# Side-chain requirements at a nanobody interface with a SKP1 protein

The target is a SKP1 component POZ domain-containing protein from Poaceae.

Target sequence: MAERSDTEADFVVLRCFDGEEFRVPSALARRSEVVTAGVGAGERVVPVPGAVAGRVLAAVIAYWANRDGAAAADAGRYDEEYVAGLSHDMRVDVINAAYHLNERSLLELFA

Starting nanobody, numbered sequentially along the chain: EVQLVESGGGVVQPGGSLRLSCAASGFEIFVYNMYWYRQAAGIERELIAAISVFGNIKYVDSVKGRFTISRDNSENTMYLQMNSLRAEDTGLYYCARSRRGGKLGVDPEDMGSWGQGTLVTVSS

Computed backbone of the complex, before any changes:
Amino acid sequence: MAERSDTEADFVVLRCFDGEEFRVPSALARRSEVVTAGVGAGERVVPVPGAVAGRVLAAVIAYWANRDGAAAADAGRYDEEYVAGLSHDMRVDVINAAYHLNERSLLELFA
Amino acid sequence: EVQLVESGGGVVQPGGSLRLSCAASGFEIFVYNMYWYRQAAGIERELIAAISVFGNIKYVDSVKGRFTISRDNSENTMYLQMNSLRAEDTGLYYCARSRRGGKLGVDPEDMGSWGQGTLVTVSS
Repeated sequence: MAERSDTEADFVVLRCFDGEEFRVPSALARRSEVVTAGVGAGERVVPVPGAVAGRVLAAVIAYWANRDGAAAADAGRYDEEYVAGLSHDMRVDVINAAYHLNERSLLELFA
Repeated sequence: EVQLVESGGGVVQPGGSLRLSCAASGFEIFVYNMYWYRQAAGIERELIAAISVFGNIKYVDSVKGRFTISRDNSENTMYLQMNSLRAEDTGLYYCARSRRGGKLGVDPEDMGSWGQGTLVTVSS
């Protein structure tokens, strides 16, 4: 948390189909090609495609934030810890969210 | 700056209830694993309850069925509902944040941040 940027101008809001919204630093959200395209088009609120529940998107954003904060030497260890914390159902849901967000790093994590 | 502020502690009779809050600032609670610990006089801090970034929940056996951990991401606040309180529940209750969100780790030496605690006293 201490590593988080305080720059407000660099945030995007991600809106899930269930109405839940997340204010995310744009630098973190650029892992998603879908979000990158929306931000590039000037959107401050980017709807998350598909039926991605807010709790699942929260897990994706947590990956972005924790992975971004990880030193390069620790990146593989964090990936293992993240995967180890997922239930089978949550793993399926995260993969589905990564697919709809075109978030290649998460898709590759489960390949 | 990362801050965790506990509240809701107080004096209650055996069998009573209290609801503790842990208000977080400087970070989003959904990014980290979040924890409640308790410290009674003369005893090391002990885990009470934990919730992971994925919603996986763990309780120590002595509080199962009596305590409920939850969080409200919109309020950036975690809660501990404590029912059927006993004298043994007396202590200073701390919330804590993991260094990284993922699989639950429960070693207090591995926590990234701690609150200052809220006192719960269960006595007649």

Nothing here has been assayed: the structures and all effects on binding are computed predictions.

## The CDR3 and CDR2 contacts

The first mutant changes the binder's arginine 100 to asparagine, and predicted binding drops. In the starting design this CDR3 residue rests against the target's Tyr78, close to the like charge of target Arg77. Asparagine keeps the Tyr78 contact and removes the apparent repulsion, so the contacts do not explain the loss. The starting design remains the current lead.

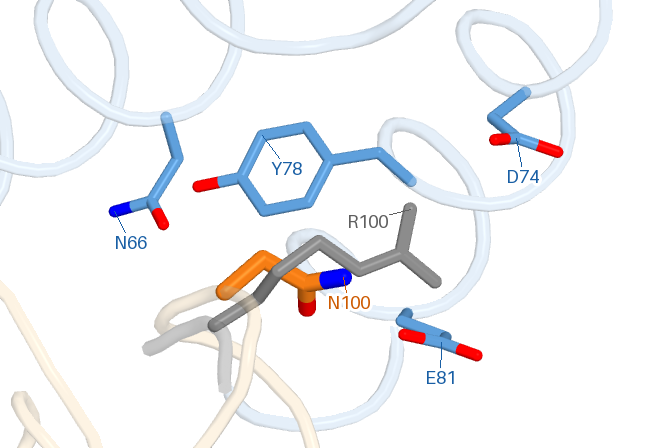
Arginine 100 to asparagine, with the old side chain in gray, the new one in orange, and target Asn66, Asp74, Tyr78 and Glu81 in blue. Each close-up shows one of several predicted models, with close polar atoms joined by dashes; the discussion ignores those that don't recur across predictions.

The mutant with phenylalanine 54 to isoleucine is predicted to bind far more weakly than the current lead. The CDR2 phenylalanine lies on a largely nonpolar patch formed by the target's Ala59, Tyr82, Gly85, Leu86 and Met90, whereas the mutant cannot be placed reliably on the target. Isoleucine is also hydrophobic, which suggests that the reach and flat shape of the ring matter. Phe54 stays.

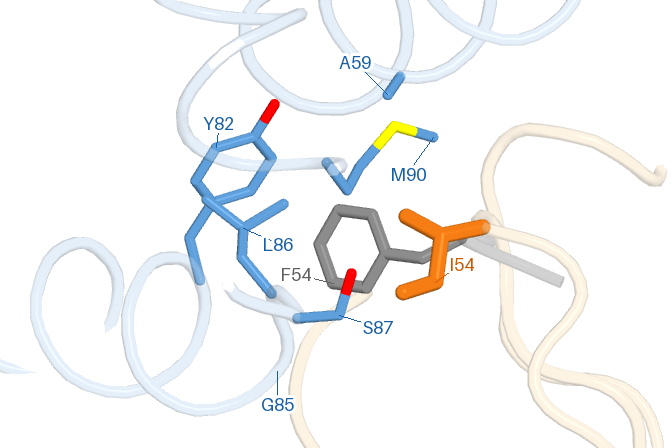
Phenylalanine 54 to isoleucine, laid onto the earlier pose among target Ala59, Tyr82, Gly85, Leu86 and Met90.

With glycine 101 changed to asparagine, the nanobody is expected to bind far worse. The backbone of its Gly101 hydrogen-bonds to the target's Asn66 and Tyr78, and the mutant yields no trustworthy complex. A side chain may obstruct this close approach, or disfavor a backbone shape that glycine adopts easily. The mutation is discarded.

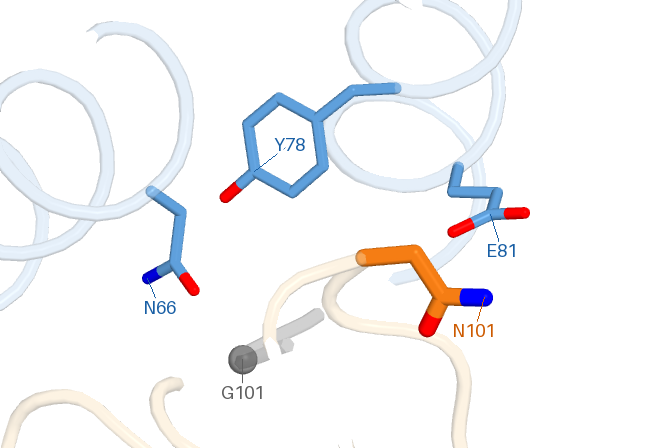
Glycine 101 to asparagine, laid onto the earlier pose beside target Asn66, Tyr78 and Glu81.

## Around the target's Ala62 and Asn66

Mutating tyrosine 32 to leucine raises computed binding. Both versions of this CDR1 residue only graze the target's Asn66, so direct contacts offer no explanation for the advantage of the smaller, nonaromatic side chain. This mutant becomes the current lead.

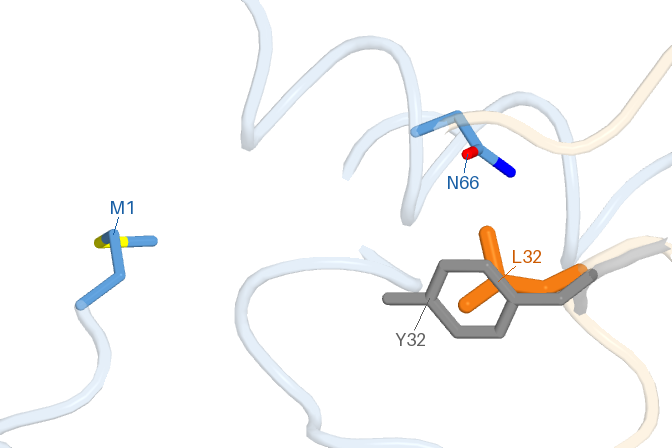
Tyrosine 32 to leucine, with target Met1 and Asn66.

A double mutant combines valine 53 to tyrosine with arginine 100 to glutamate, and its modelled binding is far weaker than that of the current lead. In the lead, binder Val53 touches the target's Ala62, and binder Arg100 now adds a salt bridge with target Glu81 to its earlier contacts. The mutant has no dependable binding geometry. Tyrosine might be too bulky, or glutamate might repel Glu81, but the effects cannot be separated. Neither mutation is kept.

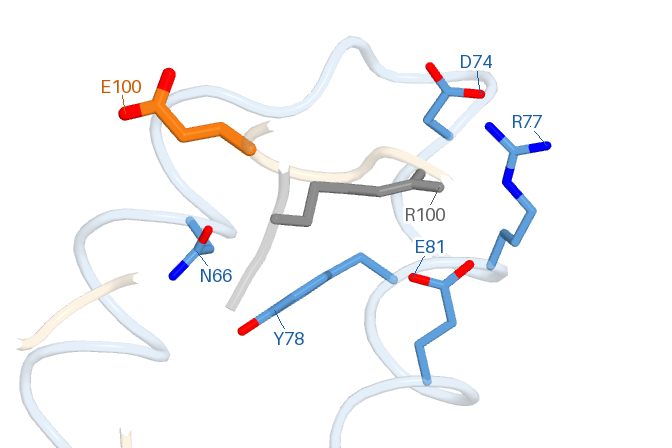
Arginine 100 to glutamate, laid onto the earlier pose near target Asp74, Arg77, Tyr78 and Glu81.

With valine 53 changed to isoleucine, the nanobody is expected to bind better. This CDR2 residue keeps its contact with the target's Ala62 and now reaches Tyr82 as well. Isoleucine preserves the branching of valine while adding a carbon, and probably fills the space between these helical residues more completely. The mutation joins Leu32 in the current lead.

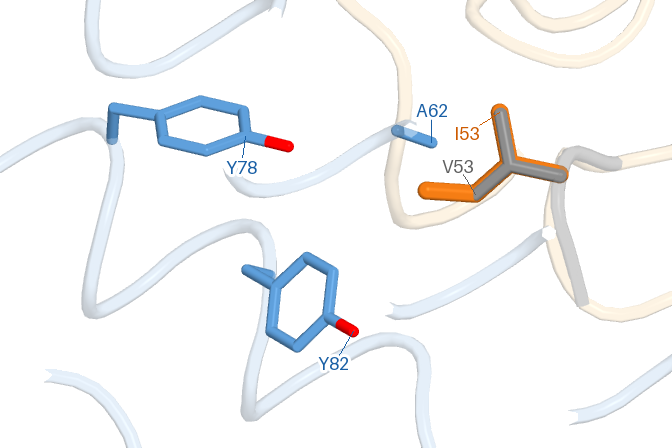
Valine 53 to isoleucine, with target Ala62, Tyr78 and Tyr82.

The next mutant pairs glycine 26 to tryptophan with valine 31 to leucine, both in CDR1, and predicted binding holds steady. Gly26 has no lasting contact, and tryptophan merely brushes the target's Ala2. Leucine retains the contacts of Val31 with target Ala62 and Ala65 and its backbone hydrogen bond to Asn66, while extending to Ile61. The added nonpolar contact brings no evident net gain in this pairing, and the lead is unchanged.

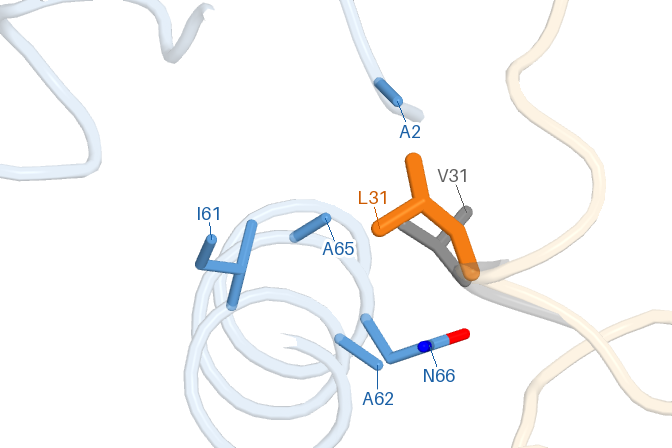
Valine 31 to leucine, with target Ile61, Ala62, Ala65 and Asn66.

## The nonpolar helical surface

For phenylalanine 54 to valine, computed binding is far weaker than that of the current lead. Where the ring spans the target patch from Ala59 to Tyr82, Gly85, Leu86 and Met90, the valine mutant finds no reliable placement. As with isoleucine, a short, branched side chain seems unable to cover this surface, and the mutation is rejected.

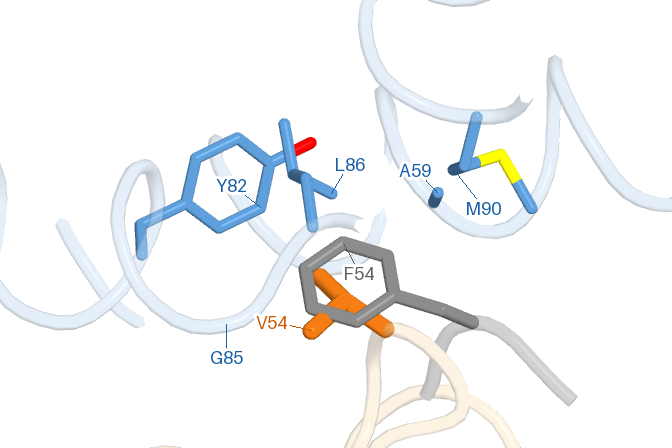
Phenylalanine 54 to valine, with target Ala59, Tyr82, Gly85, Leu86 and Met90.

With valine 31 changed to alanine, the nanobody is predicted to bind far worse. Alanine still touches the target's Ala62 and keeps the backbone hydrogen bond to Asn66, but it no longer reaches Ala65. Because these target alanines project so little from their helix, the binder probably has to supply the bulk needed for close packing. Val31 is retained.

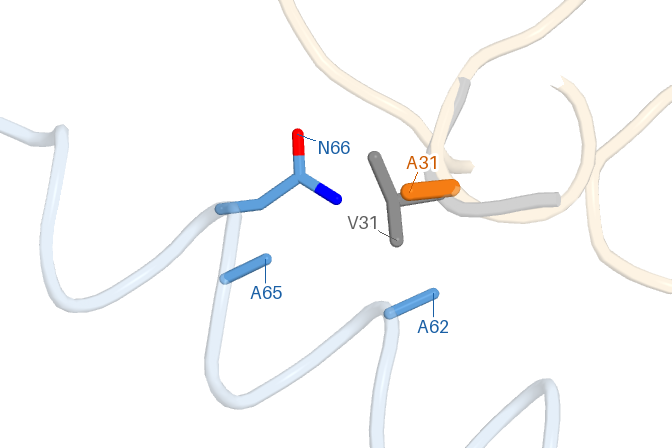
Valine 31 to alanine, with target Ala62, Ala65 and Asn66.

## CDR3 along the target's helices

Mutating glycine 101 to histidine lowers modelled binding sharply. The nanobody shifts on the target, and the backbone hydrogen bonds to Asn66 and Tyr78 give way to a hydrogen bond with the backbone of target Asp68 and contacts with Gly69 and Ala70. Binder Arg100 also leaves target Tyr78, and binder Lys103 leaves target Gly85. Together with the asparagine result, this suggests that the original arrangement leaves little room for a side chain here. Glycine stays.

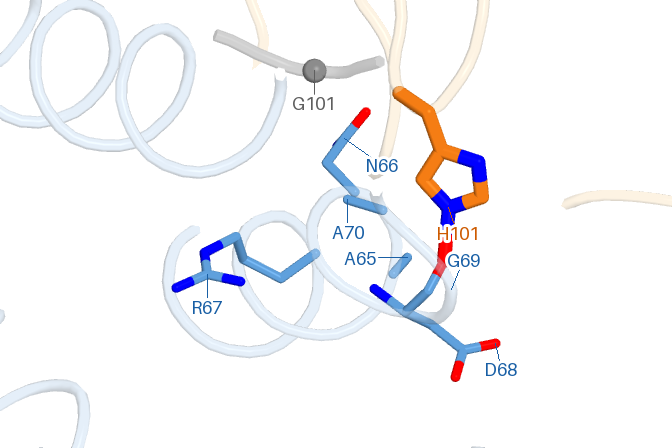
Glycine 101 to histidine, with the old binder laid onto the new pose near target Asn66, Asp68, Gly69 and Ala70.

The mutant with lysine 103 to arginine has predicted binding on par with the current lead. Both residues lie against the target's Ala84 and Gly85. Each carries a positive charge at the end of a long, flexible chain, and the shape of that end appears to matter little. The lead keeps lysine.

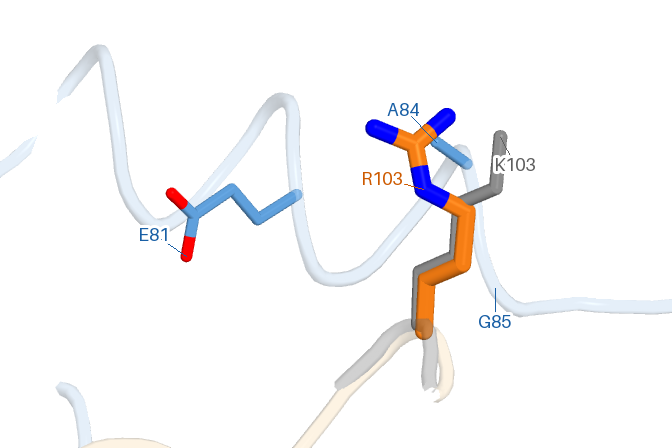
Lysine 103 to arginine, with target Glu81, Ala84 and Gly85.

## The aromatic contacts and their surroundings

With both phenylalanine 30 to tyrosine and arginine 100 to serine in place, the nanobody is expected to bind better. In CDR1, Tyr30 meets the same target residues as phenylalanine: Phe22 on a strand, and Ala58 and Ile61 on a helix. Arg100, which in the lead forms a salt bridge with target Asp74, gives way to a serine that stays against Tyr78 and hydrogen-bonds to Glu81. Binder Lys103 gains a backbone-to-backbone hydrogen bond with target Glu81 and loses its contact with Gly85. Serine may let CDR3 settle closer to the helix, although neither mutation is tested alone and neither can claim the gain. Both pass into the current lead.

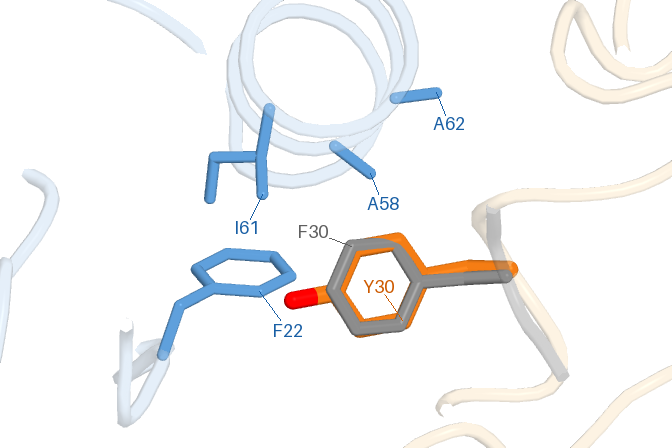
Phenylalanine 30 to tyrosine, with target Phe22, Ala58, Ile61 and Ala62.

Phenylalanine 54 to valine is tried again in this background, and computed binding drops. This time the complex can be modelled: valine touches the target's Tyr82, Gly85 and Leu86 but falls short of Ala59 and Met90. Binder Ser100 also loses its contacts with target Tyr78 and Glu81, and the hydrogen bond from binder Lys103 to Glu81 no longer joins backbone to backbone. The penalty is less severe than before, but the changes suggest that the ring helps to seat CDR3 as well. Phe54 is kept.

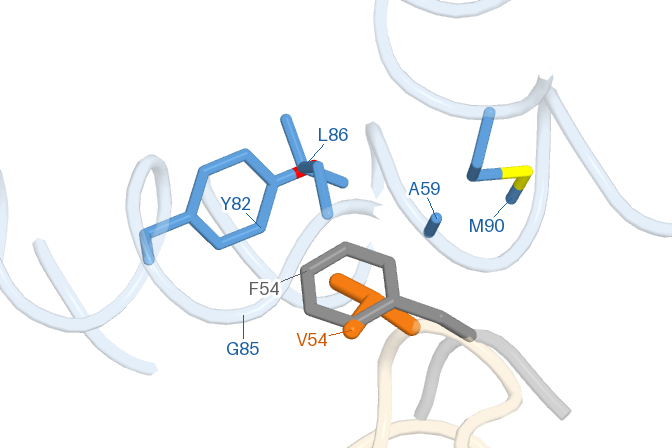
Phenylalanine 54 to valine, among target Ala59, Tyr82, Gly85, Leu86 and Met90.

For tyrosine 30 to leucine, modelled binding is far weaker than that of the current lead. The tyrosine ring bridges the target's Phe22, Ala58 and Ile61, and without it no convincing complex emerges. Since phenylalanine and tyrosine both occupy this site, it probably favors an aromatic ring over hydrophobicity alone. The lead keeps Tyr30.

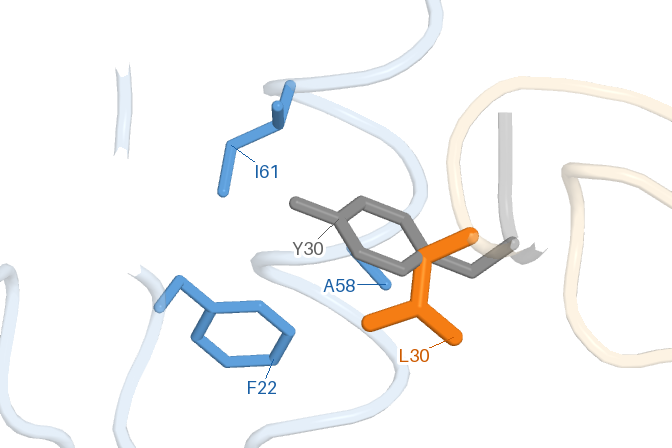
Tyrosine 30 to leucine, with target Phe22, Ala58 and Ile61.

With glycine 26 changed to valine, the nanobody is predicted to bind about as well as before. Neither residue makes a sustained contact with the target, consistent with a position outside the binding surface. The mutation is not carried forward.

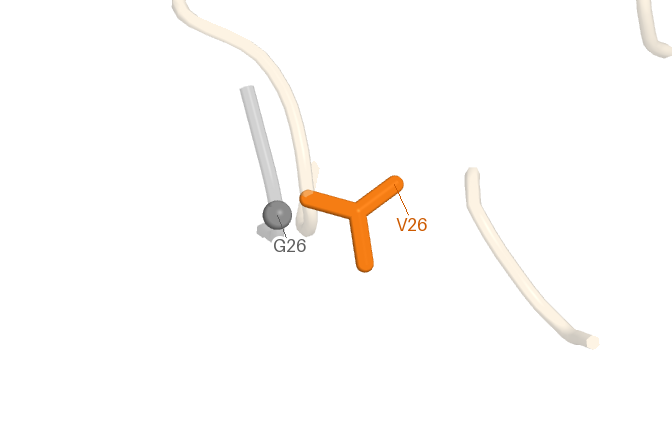
Glycine 26 to valine, with no target residue near enough to be drawn.

Mutating serine 100 to glycine lowers predicted binding steeply. The contact with target Tyr78 and the hydrogen bond to Glu81 disappear, leaving only a glancing touch on Asn66. The loss spreads along CDR3: binder Gly101 no longer bonds to target Tyr78, and binder Lys103 gives up its backbone bond with Glu81 and its contact with Ala84. Removing the side chain, and perhaps making the loop more flexible, seems to loosen the whole segment. Ser100 remains.

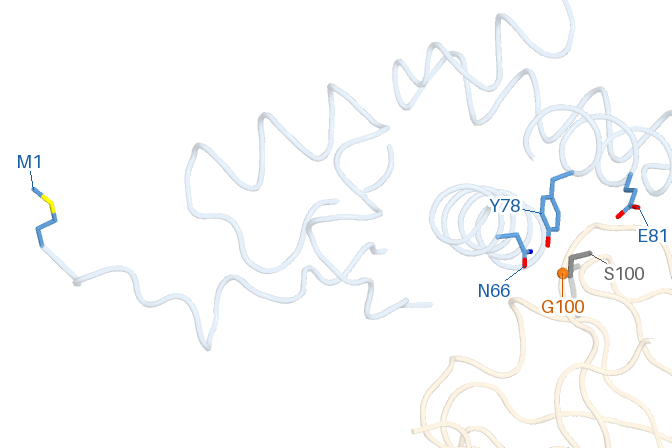
Serine 100 to glycine, with target Asn66, Tyr78 and Glu81.

## The interface as a whole

The best design carries phenylalanine 30 to tyrosine, tyrosine 32 to leucine, valine 53 to isoleucine and arginine 100 to serine. It is predicted to bind far better than the starting nanobody, and its interface is modelled with confidence.

Final sequence: EVQLVESGGGVVQPGGSLRLSCAASGFEIYVLNMYWYRQAAGIERELIAAISIFGNIKYVDSVKGRFTISRDNSENTMYLQMNSLRAEDTGLYYCARSRSGGKLGVDPEDMGSWGQGTLVTVSS

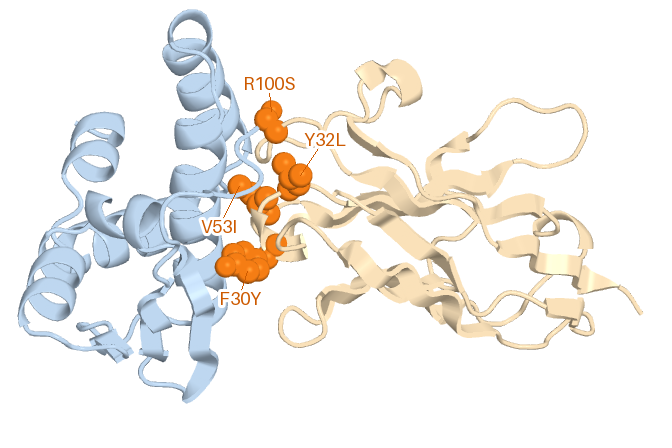
The whole final complex, with the target in pale blue, the binder in pale orange and the side chains that differ from the start as orange spheres.

The predictions favor aromatic rings at binder position 30, against the target's Phe22, Ala58 and Ile61, and at position 54, across its Ala59, Tyr82, Gly85, Leu86 and Met90. Around target Ala62 they favor medium-sized aliphatic residues: valine, or possibly leucine, at 31 to reach Ala65, and isoleucine at 53 to reach Tyr82. Leucine is preferred to tyrosine at 32, for reasons the contacts leave open. Binder Asn56 hydrogen-bonds to the backbone of target Gly85, although its importance is untested.

In CDR3, the predictions favor glycine at 101, with its backbone bonded to target Asn66 and Tyr78. At 100 they favor a side chain that meets Tyr78 and also makes a polar contact, as serine does with Glu81 in the Tyr30 design. Position 103 accepts lysine or arginine, and position 26 shows little to gain. The changes to avoid are aliphatic replacements for either ring, alanine at 31, asparagine or glycine at 100, larger residues at 101, and the pairing of tyrosine at 53 with glutamate at 100.